Researcher: The target is a bacterial ParE-like toxin domain-containing protein: MKHLTLPRFWQCYHQLPKEIQALADKNYELLKVDPYHPSLHFKKVGRRKQLQSVRVGDSYRALGVEKSEGIVWFWIGTHGDYDAILAQK

The starting nanobody, numbered sequentially along its chain, is: EVQLVESGGGVVQPGGSLRLSCAASGFTLSINLMYWYRQAAGIERELIARIYPDGSTKYVDSVKGRFTISRDNSENTMYLQMNSLRAEDTGLYYCAKIELEDEFDFDFIWGQGTLVTVSS

Computed backbone of the complex, before any changes:
């Protein structure tokens, strides 16, 4: 399974604390070799069948969309922002 | 169609105040997570503040205590009150939301920006 990132993902990433950036890097490497590792909580989310999420520590989440070429990660941020985004229509 | 339009920017002296507006159309602003970003010349946009559907707000440290988000749901408009402005606050200010429609590739929706210049 391929994993891709959009420029907007990196815009979100650079606003994170450095500790969380390092954890996101670690989880990205884990996602590539063992996507079902329990610490990732890699799963489909929301009402849209293409949305995927992973945890980045207790308080952060990343969102991606499943496309034909793989999963395209477009956002990373706080759990509170994640909940608000998923609750949008 | 989803659109955001910022206004209220201008030239002010250090210590001055401005109030920015973000008028939304094509969606209900109050049920969306809404962001304020800014961009100084030559650098990437940076998040400065956001307001959640429940009305709670968060700010980055550099603006905390000086900037306040509010909204008027009847006008579908968000505001950024900027007080005690400093030279480093100079930049183009954008409001934004994340769009989850597949046909828009899950992109951020941005306004055109409104310019704030803080100079003596």
């Amino acid at each position: 399974m391929k994993h891709l990132t959009l420029p907007r993902f990196w815009q979100c990433y650079h606003q994170l604390p450095k500790e969380i950036q390092a954890l996101a890097d670690k989880n990205y490497e884990l996602l590539k070799v063992d996507p079902y590792h329990p610490s990732l909580h890699f799963k489909k989310v929301g009402r849209r069948k293409q949305l995927q999420s992973v945890r980045v520590g207790d308080s952060y989440r990343a969102l991606g969309v499943e496309k034909s070429e793989g999963i395209v990660w477009f956002w990373i941020g706080t759990h509170g922002d994640y909940d608000a985004i998923l609750a949008q229509k | 169609e989803v659109q955001l339009v910022e206004s209220g920017g201008g030239v002010v002296q250090p210590g001055g105040s401005l109030r920015l507006s973000c008028a939304a159309s094509g969606f209900t602003l109050s049920i969306n997570l809404m962001y304020w970003y800014r961009q100084a010349a030559g650098i990437e946009r940076e998040l400065i503040a956001r307001i959640y559907p429940d009305g709670s707000t968060k700010y980055v440290d550099s603006v905390k205590g000086r900037f306040t988000i509010s909204r008027d749901n009847s006008e579908n408009t968000m505001y950024l009150q900027m007080n005690s402005l400093r030279a480093e606050d100079t930049g183009l200010y954008y409001c934004a939301k994340i769009e989850l429609e597949d046909e828009f590739d899950f992109d951020f929706i941005w306004g055109q920006g409104t310019l704030v210049t803080v100079s003596s």

All structures and binding outcomes here are computational estimates, and none has been measured.

What does p.Tyr52Asp, in the nanobody's CDR2, do?

Modeller: Predicted affinity falls sharply, so the starting design remains the incumbent. Tyr52 lies against the target's Asp81 and hydrogen-bonds to it, whereas the variant cannot be placed reliably. Aspartate probably both removes that support and brings a repelling negative charge near Asp81.

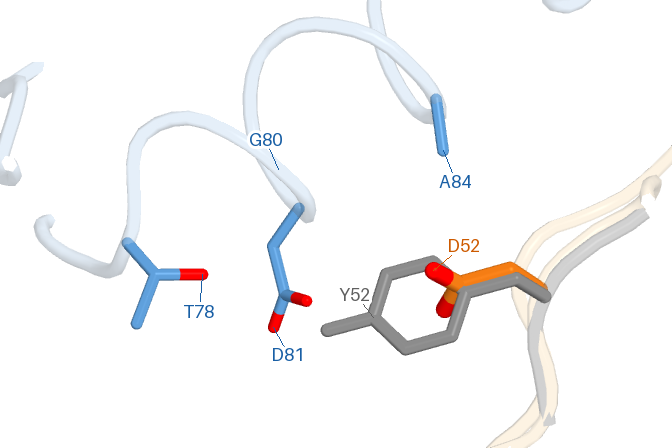
The p.Tyr52Asp variant is laid onto the incumbent's pose near target Asp81 and Ala84, with the old side chain gray, the new one orange and target residues blue. These views use one predicted model apiece and draw its polar contacts as dashes; the discussion ignores those that don't recur across predictions.

Researcher: What about p.Ile98Met, in CDR3?

Modeller: Predicted affinity holds about level, and the incumbent stays. Like isoleucine, methionine rests against target Phe74, Trp75 and Ile85, with a backbone hydrogen bond to Gln88. The binder's Glu101 loses its salt bridge to target Arg48, and its Phe108 loses contact with Trp75, at no evident net cost.

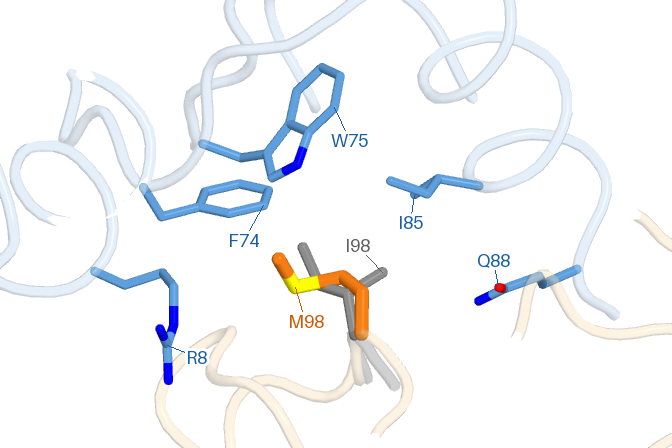
The p.Ile98Met mutation is shown with target Phe74, Trp75, Ile85 and Gln88.

Researcher: And p.Ile98Phe at the same position?

Modeller: That is predicted to diminish binding greatly. Isoleucine's hydrophobic contacts give way to an uncertain binding arrangement. Since flexible methionine is tolerated, the likely problem is fitting a broad, rigid ring into this space.

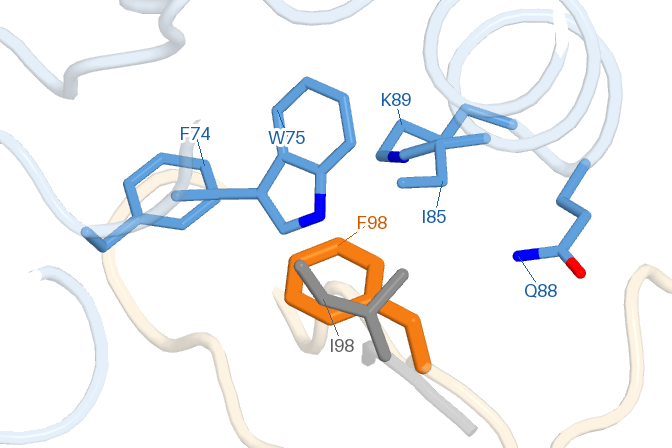
The p.Ile98Phe mutation appears beside target Phe74, Trp75 and Ile85.

Researcher: How does p.Leu100Pro, further along CDR3, fare?

Modeller: Predicted affinity drops steeply. Leu100 contacts target Phe74 and Ile85 while its backbone hydrogen-bonds to Arg48; with proline, no dependable complex emerges. Proline has less hydrophobic reach and restricts the backbone, and either could matter.

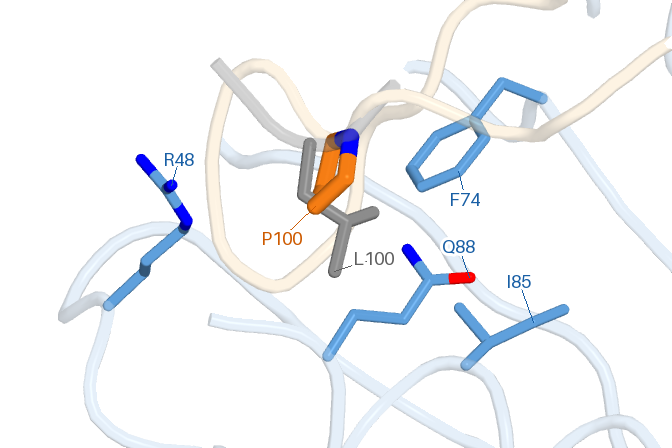
The p.Leu100Pro variant is overlaid on the incumbent's pose by target Arg48, Phe74 and Ile85.

Researcher: What happens next door with p.Glu101Gln?

Modeller: There is a large fall in predicted affinity. Glu101 forms a salt bridge with target Arg48 in this incumbent, and the variant has no trustworthy placement. Glutamine keeps the shape but removes the charge, though this alone does not establish that charge is required.

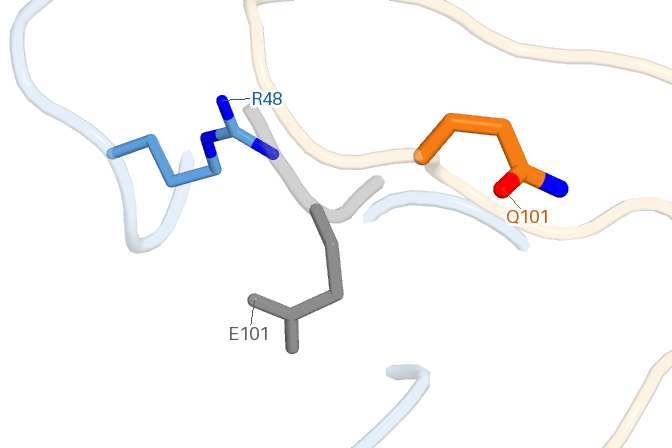
The p.Glu101Gln mutation is drawn with target Arg48.

Researcher: How about p.Phe106Pro, also in CDR3?

Modeller: Predicted affinity rises, and this variant becomes the incumbent. Phenylalanine touches target Leu51, Val65 and Phe74, all on strands. Proline keeps the latter two, while binder Ile98 and Leu100 lose contact with Phe74. These losses do not explain the gain; perhaps proline steadies a useful loop shape.

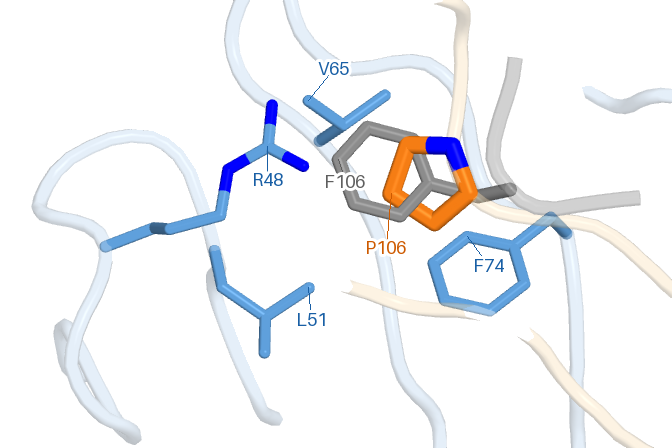
The p.Phe106Pro mutation is shown among target Leu51, Val65 and Phe74.

Researcher: What does p.Leu33Gln do in CDR1?

Modeller: It is predicted to diminish binding severely. Leu33 sits against Asp81, Ala84 and Ile85 on a target helix, and the variant's position is unresolved. A polar amide presumably suits the nonpolar alanine and isoleucine surface poorly.

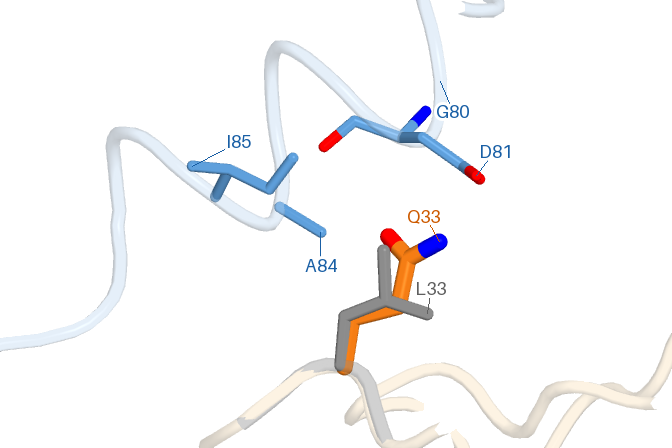
The p.Leu33Gln variant is laid onto the incumbent's pose near target Asp81, Ala84 and Ile85.

Researcher: And p.Ile31Asp, in the same loop?

Modeller: This is predicted to boost binding, so it joins Pro106 in the incumbent. Isoleucine only grazes target Gln88, while aspartate brushes both Gln88 and Lys89. Attraction to the positive lysine is plausible, although such light contact makes the explanation tentative.

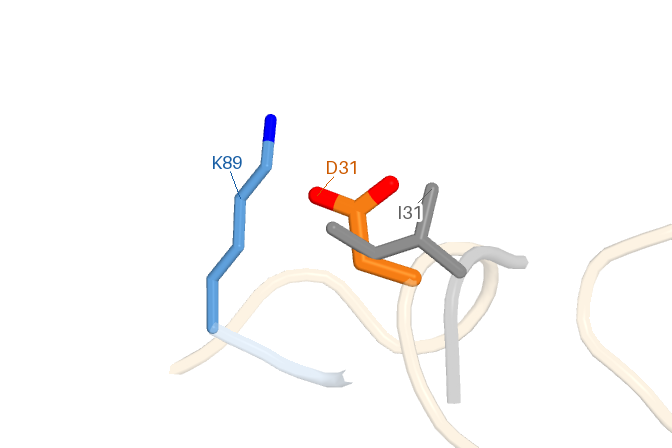
The p.Ile31Asp mutation appears with target Lys89.

Researcher: Back in CDR3, what comes of p.Glu101Leu?

Modeller: Predicted affinity is essentially unchanged, and the mutation is not kept. In this incumbent, Glu101 only skims target Arg48 and Lys89; leucine similarly skims Lys49 and Lys89. Charge seems dispensable here, so glutamine's earlier penalty may depend on the starting background, where the salt bridge is present.

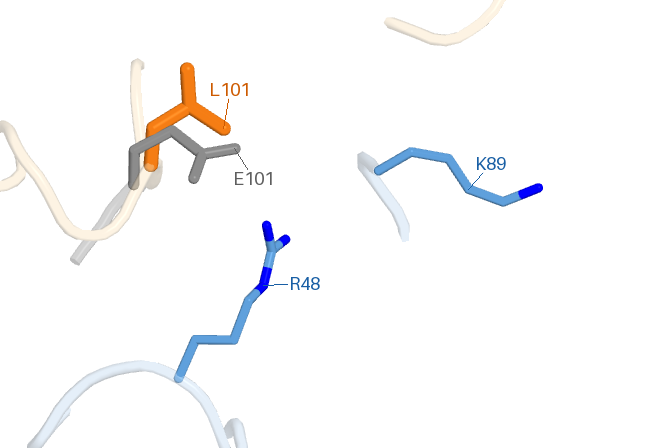
The p.Glu101Leu mutation is drawn beside target Arg48 and Lys89.

Researcher: What about p.Glu101Asp?

Modeller: Predicted affinity hardly moves, so glutamate stays. The shorter acid makes the same faint contacts with target Arg48 and Lys89. Elsewhere, target Arg8 loses contact with binder Phe108 and Trp110, but also escapes the like charge of binder Arg45, changes that may offset each other.

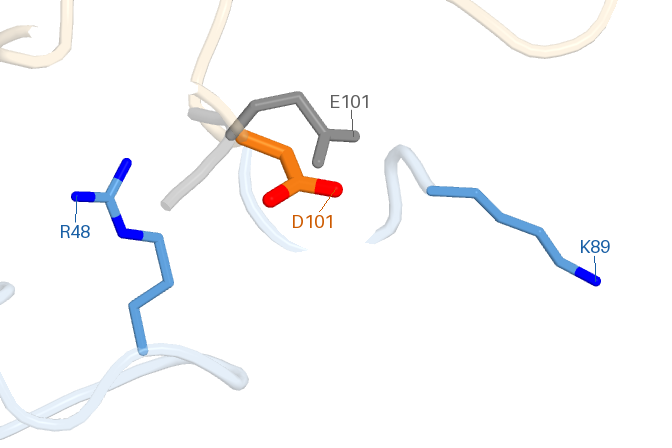
The p.Glu101Asp mutation is shown with target Arg48 and Lys89.

Researcher: How does p.Tyr52Val fare in CDR2?

Modeller: Predicted affinity falls a long way. Valine retains tyrosine's contact with target Ala84 but loses the packing and hydrogen bond at Asp81. Binder Tyr35 also switches its hydrogen bond from Asp81 to target Trp75. New contacts, including binder Pro53 against Ala84, apparently cannot compensate. Together with the aspartate result, this suggests that tyrosine's reach and hydroxyl matter.

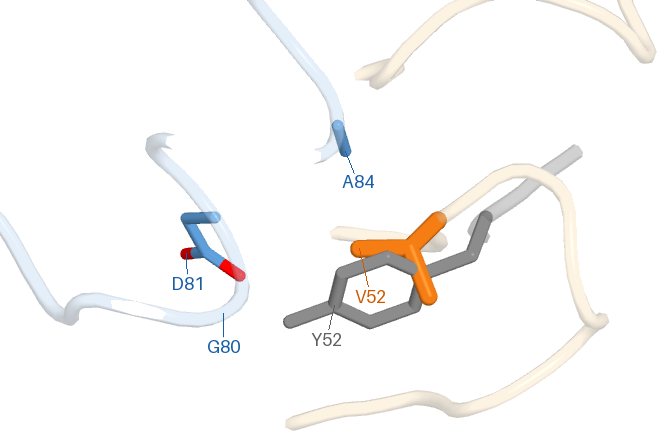
The p.Tyr52Val mutation appears near target Gly80, Asp81 and Ala84.

Researcher: And p.Arg50Phe, nearby in CDR2?

Modeller: It is predicted to diminish binding drastically. Arg50 lies against target Asp81 and forms a salt bridge with it, while the variant lacks a credible bound arrangement. Phenylalanine supplies neither charge nor a side-chain hydrogen bond donor, probably leaving that acid poorly partnered.

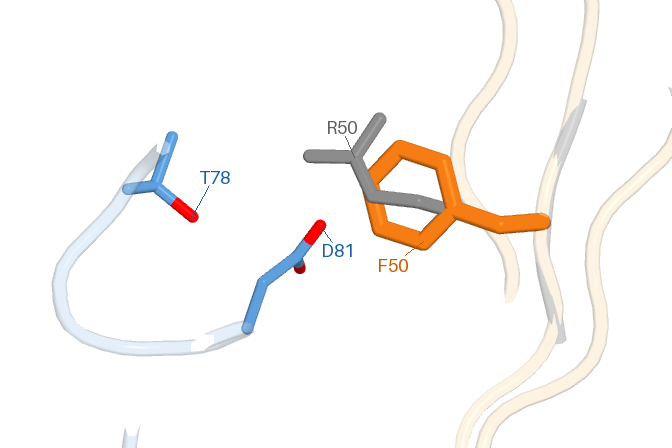
The p.Arg50Phe variant is overlaid on the incumbent's pose beside target Thr78 and Asp81.

Researcher: What follows from p.Ile98Gly in CDR3?

Modeller: Predicted affinity plunges. The incumbent's Ile98 nestles against target Trp75 and Ile85, and with glycine the complex becomes uncertain. Removing the side chain likely leaves a cavity and loosens the loop. Alongside methionine and phenylalanine, this points to a medium-sized, nonaromatic hydrophobic residue.

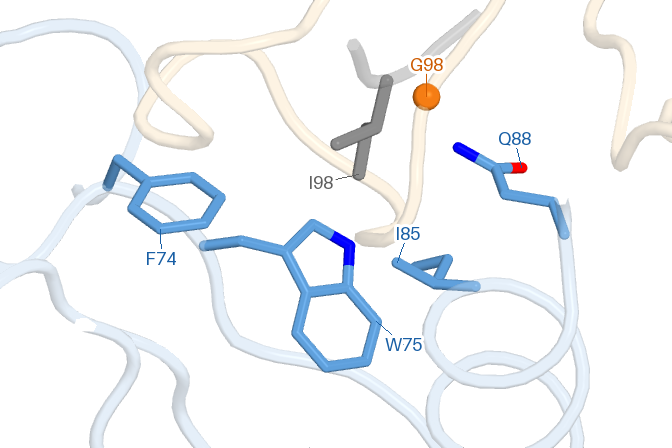
The p.Ile98Gly variant is laid onto the incumbent's pose among target Phe74, Trp75 and Ile85.

Researcher: What does p.Phe108Leu do, toward the end of CDR3?

Modeller: Predicted affinity falls. Phe108 touches target Arg8 and Cys12 on a helix and Trp75 on a strand. Leucine keeps only Arg8, adding a backbone hydrogen bond to it. The smaller side chain seems unable to span both surfaces.

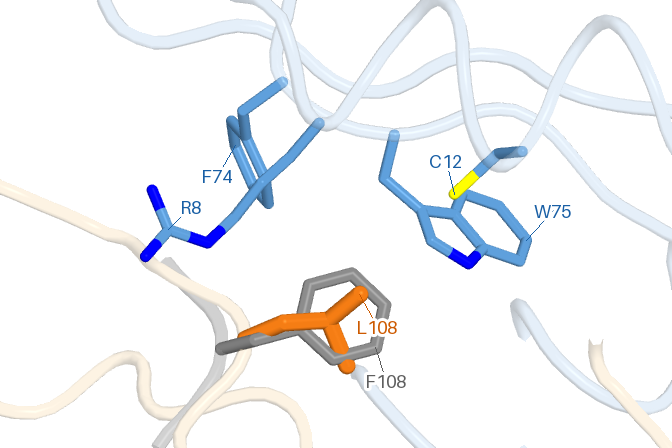
The p.Phe108Leu mutation is drawn with target Arg8, Cys12 and Trp75.

Researcher: How about p.Leu33Asn in CDR1?

Modeller: The fall in predicted affinity is large. Leucine covers target Asp81, Ala84 and Ile85, but asparagine yields no reliable placement. Amides of both lengths now fare badly, which suggests a need for hydrophobic contact with this helix.

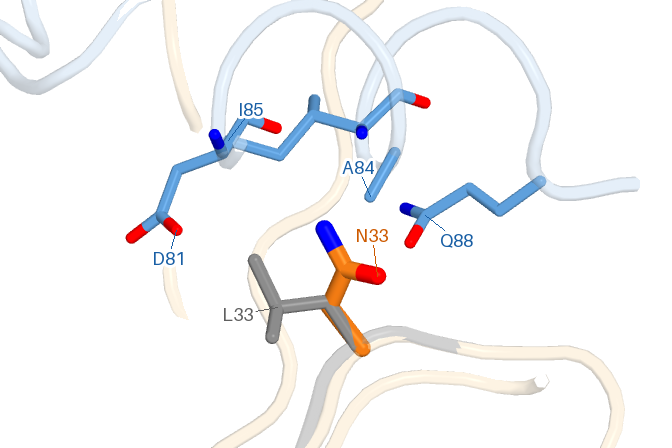
The p.Leu33Asn variant is overlaid on the incumbent's pose near target Asp81, Ala84 and Ile85.

Researcher: And p.Leu100Asn in CDR3?

Modeller: That is predicted to diminish binding heavily. Leu100 now rests on target Leu51 and Ile85, and where the variant sits is unclear. Asparagine is close to leucine in size and lacks proline's backbone restriction, so lost hydrophobic packing could account for both results.

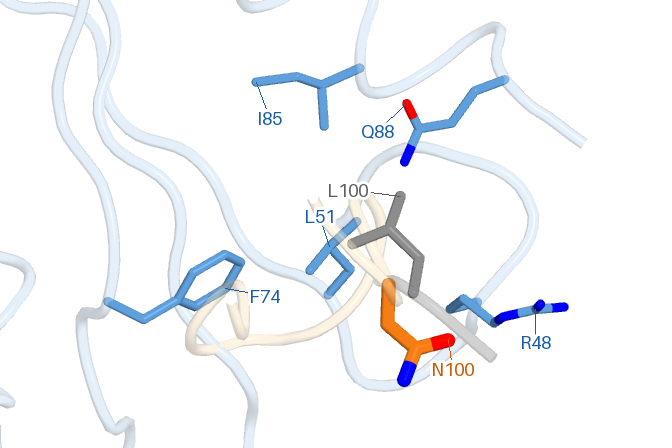
The p.Leu100Asn variant is laid onto the incumbent's pose by target Leu51, Phe74 and Ile85.

Researcher: What happens with p.Phe108Trp in that loop?

Modeller: Predicted affinity rises sharply, making this variant the incumbent. Tryptophan keeps phenylalanine's contacts with target Arg8, Cys12 and Trp75, adds Phe74, and hydrogen-bonds to the Phe74 backbone. Its larger ring system and NH donor probably explain the progression from leucine through phenylalanine to tryptophan. Elsewhere, binder Asn32 gains a hydrogen bond to target Gln88, and framework residues Glu44 and Arg45 meet target His14 and Gln11, respectively. Arg45 also no longer sits close to the target's positive Arg8.

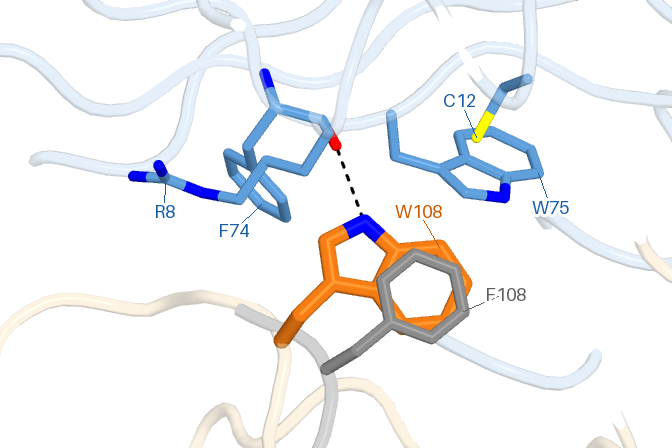
The p.Phe108Trp mutation is shown among target Arg8, Cys12, Phe74 and Trp75.

Researcher: What about p.Arg50His in CDR2?

Modeller: It is predicted to diminish binding. Histidine hydrogen-bonds to target Asp81 but gives up arginine's salt bridge and packing. Binder Leu100 and Asp102 also lose backbone hydrogen bonds to target Arg48. Shorter and mostly neutral, histidine seems a partial substitute, offering a polar contact that phenylalanine cannot.

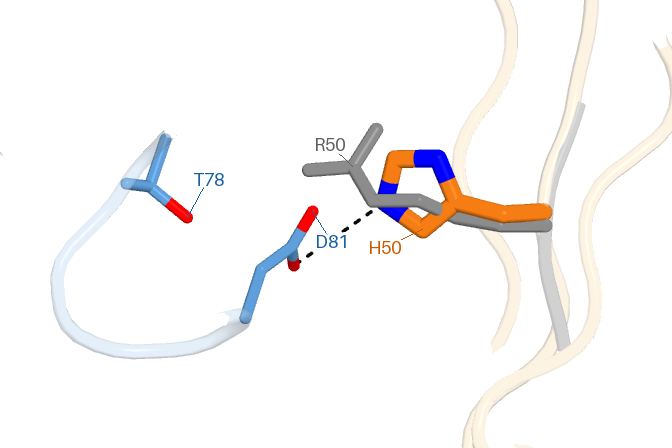
The p.Arg50His mutation appears beside target Thr78 and Asp81.

Researcher: How does p.Glu99Asp fare in CDR3?

Modeller: Predicted affinity stays about the same, and the incumbent is retained. Glu99 has no consistent target partner, and aspartate merely brushes target Gln88. Binder Glu103 gains a backbone hydrogen bond to target Gln50, while binder Leu100 and Asp102 lose theirs to Arg48, possibly an even exchange.

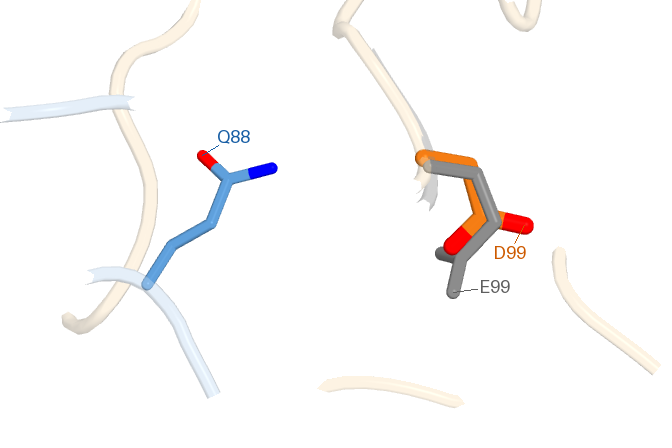
The p.Glu99Asp mutation is drawn with target Gln88.

Researcher: Which design ranks highest overall?

Modeller: The one carrying p.Ile31Asp + p.Phe106Pro + p.Phe108Trp, with predicted affinity far above the start and a confidently modelled interface. Its sequence is: EVQLVESGGGVVQPGGSLRLSCAASGFTLSDNLMYWYRQAAGIERELIARIYPDGSTKYVDSVKGRFTISRDNSENTMYLQMNSLRAEDTGLYYCAKIELEDEFDPDWIWGQGTLVTVSS

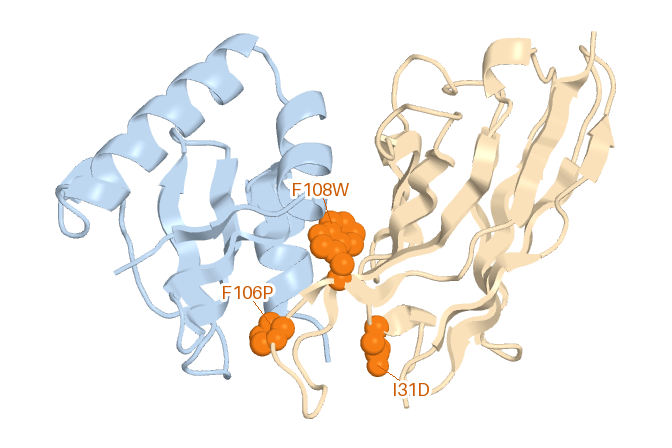
The whole final complex shows the target in pale blue and the binder in pale orange, with side chains that differ from the start as orange spheres.

Researcher: What does this target want from a binder?

Modeller: The predictions favor hydrophobic packing beside a well-partnered target Asp81. On the binder, that means aliphatic side chains at Leu33, Ile98 and Leu100 around target Ile85, with Arg50 supplying positive charge and Tyr35 and Tyr52 supplying hydrogen bonds to Asp81. Tryptophan is strongly preferred at binder position 108, where it spans helix and strand and bonds to the target backbone. Proline suits position 106, and aspartate suits position 31, near target Lys89.

They disfavor polar amides at binder positions 33 and 100, proline at 100, glycine or phenylalanine at 98, leucine at 108, and replacements at 50 or 52 that weaken contact with Asp81. Methionine at 98 and aspartate at 99 are tolerated. Position 101 accepts leucine or aspartate in one background but not glutamine in another, so mutations there are best judged in the context of the whole loop.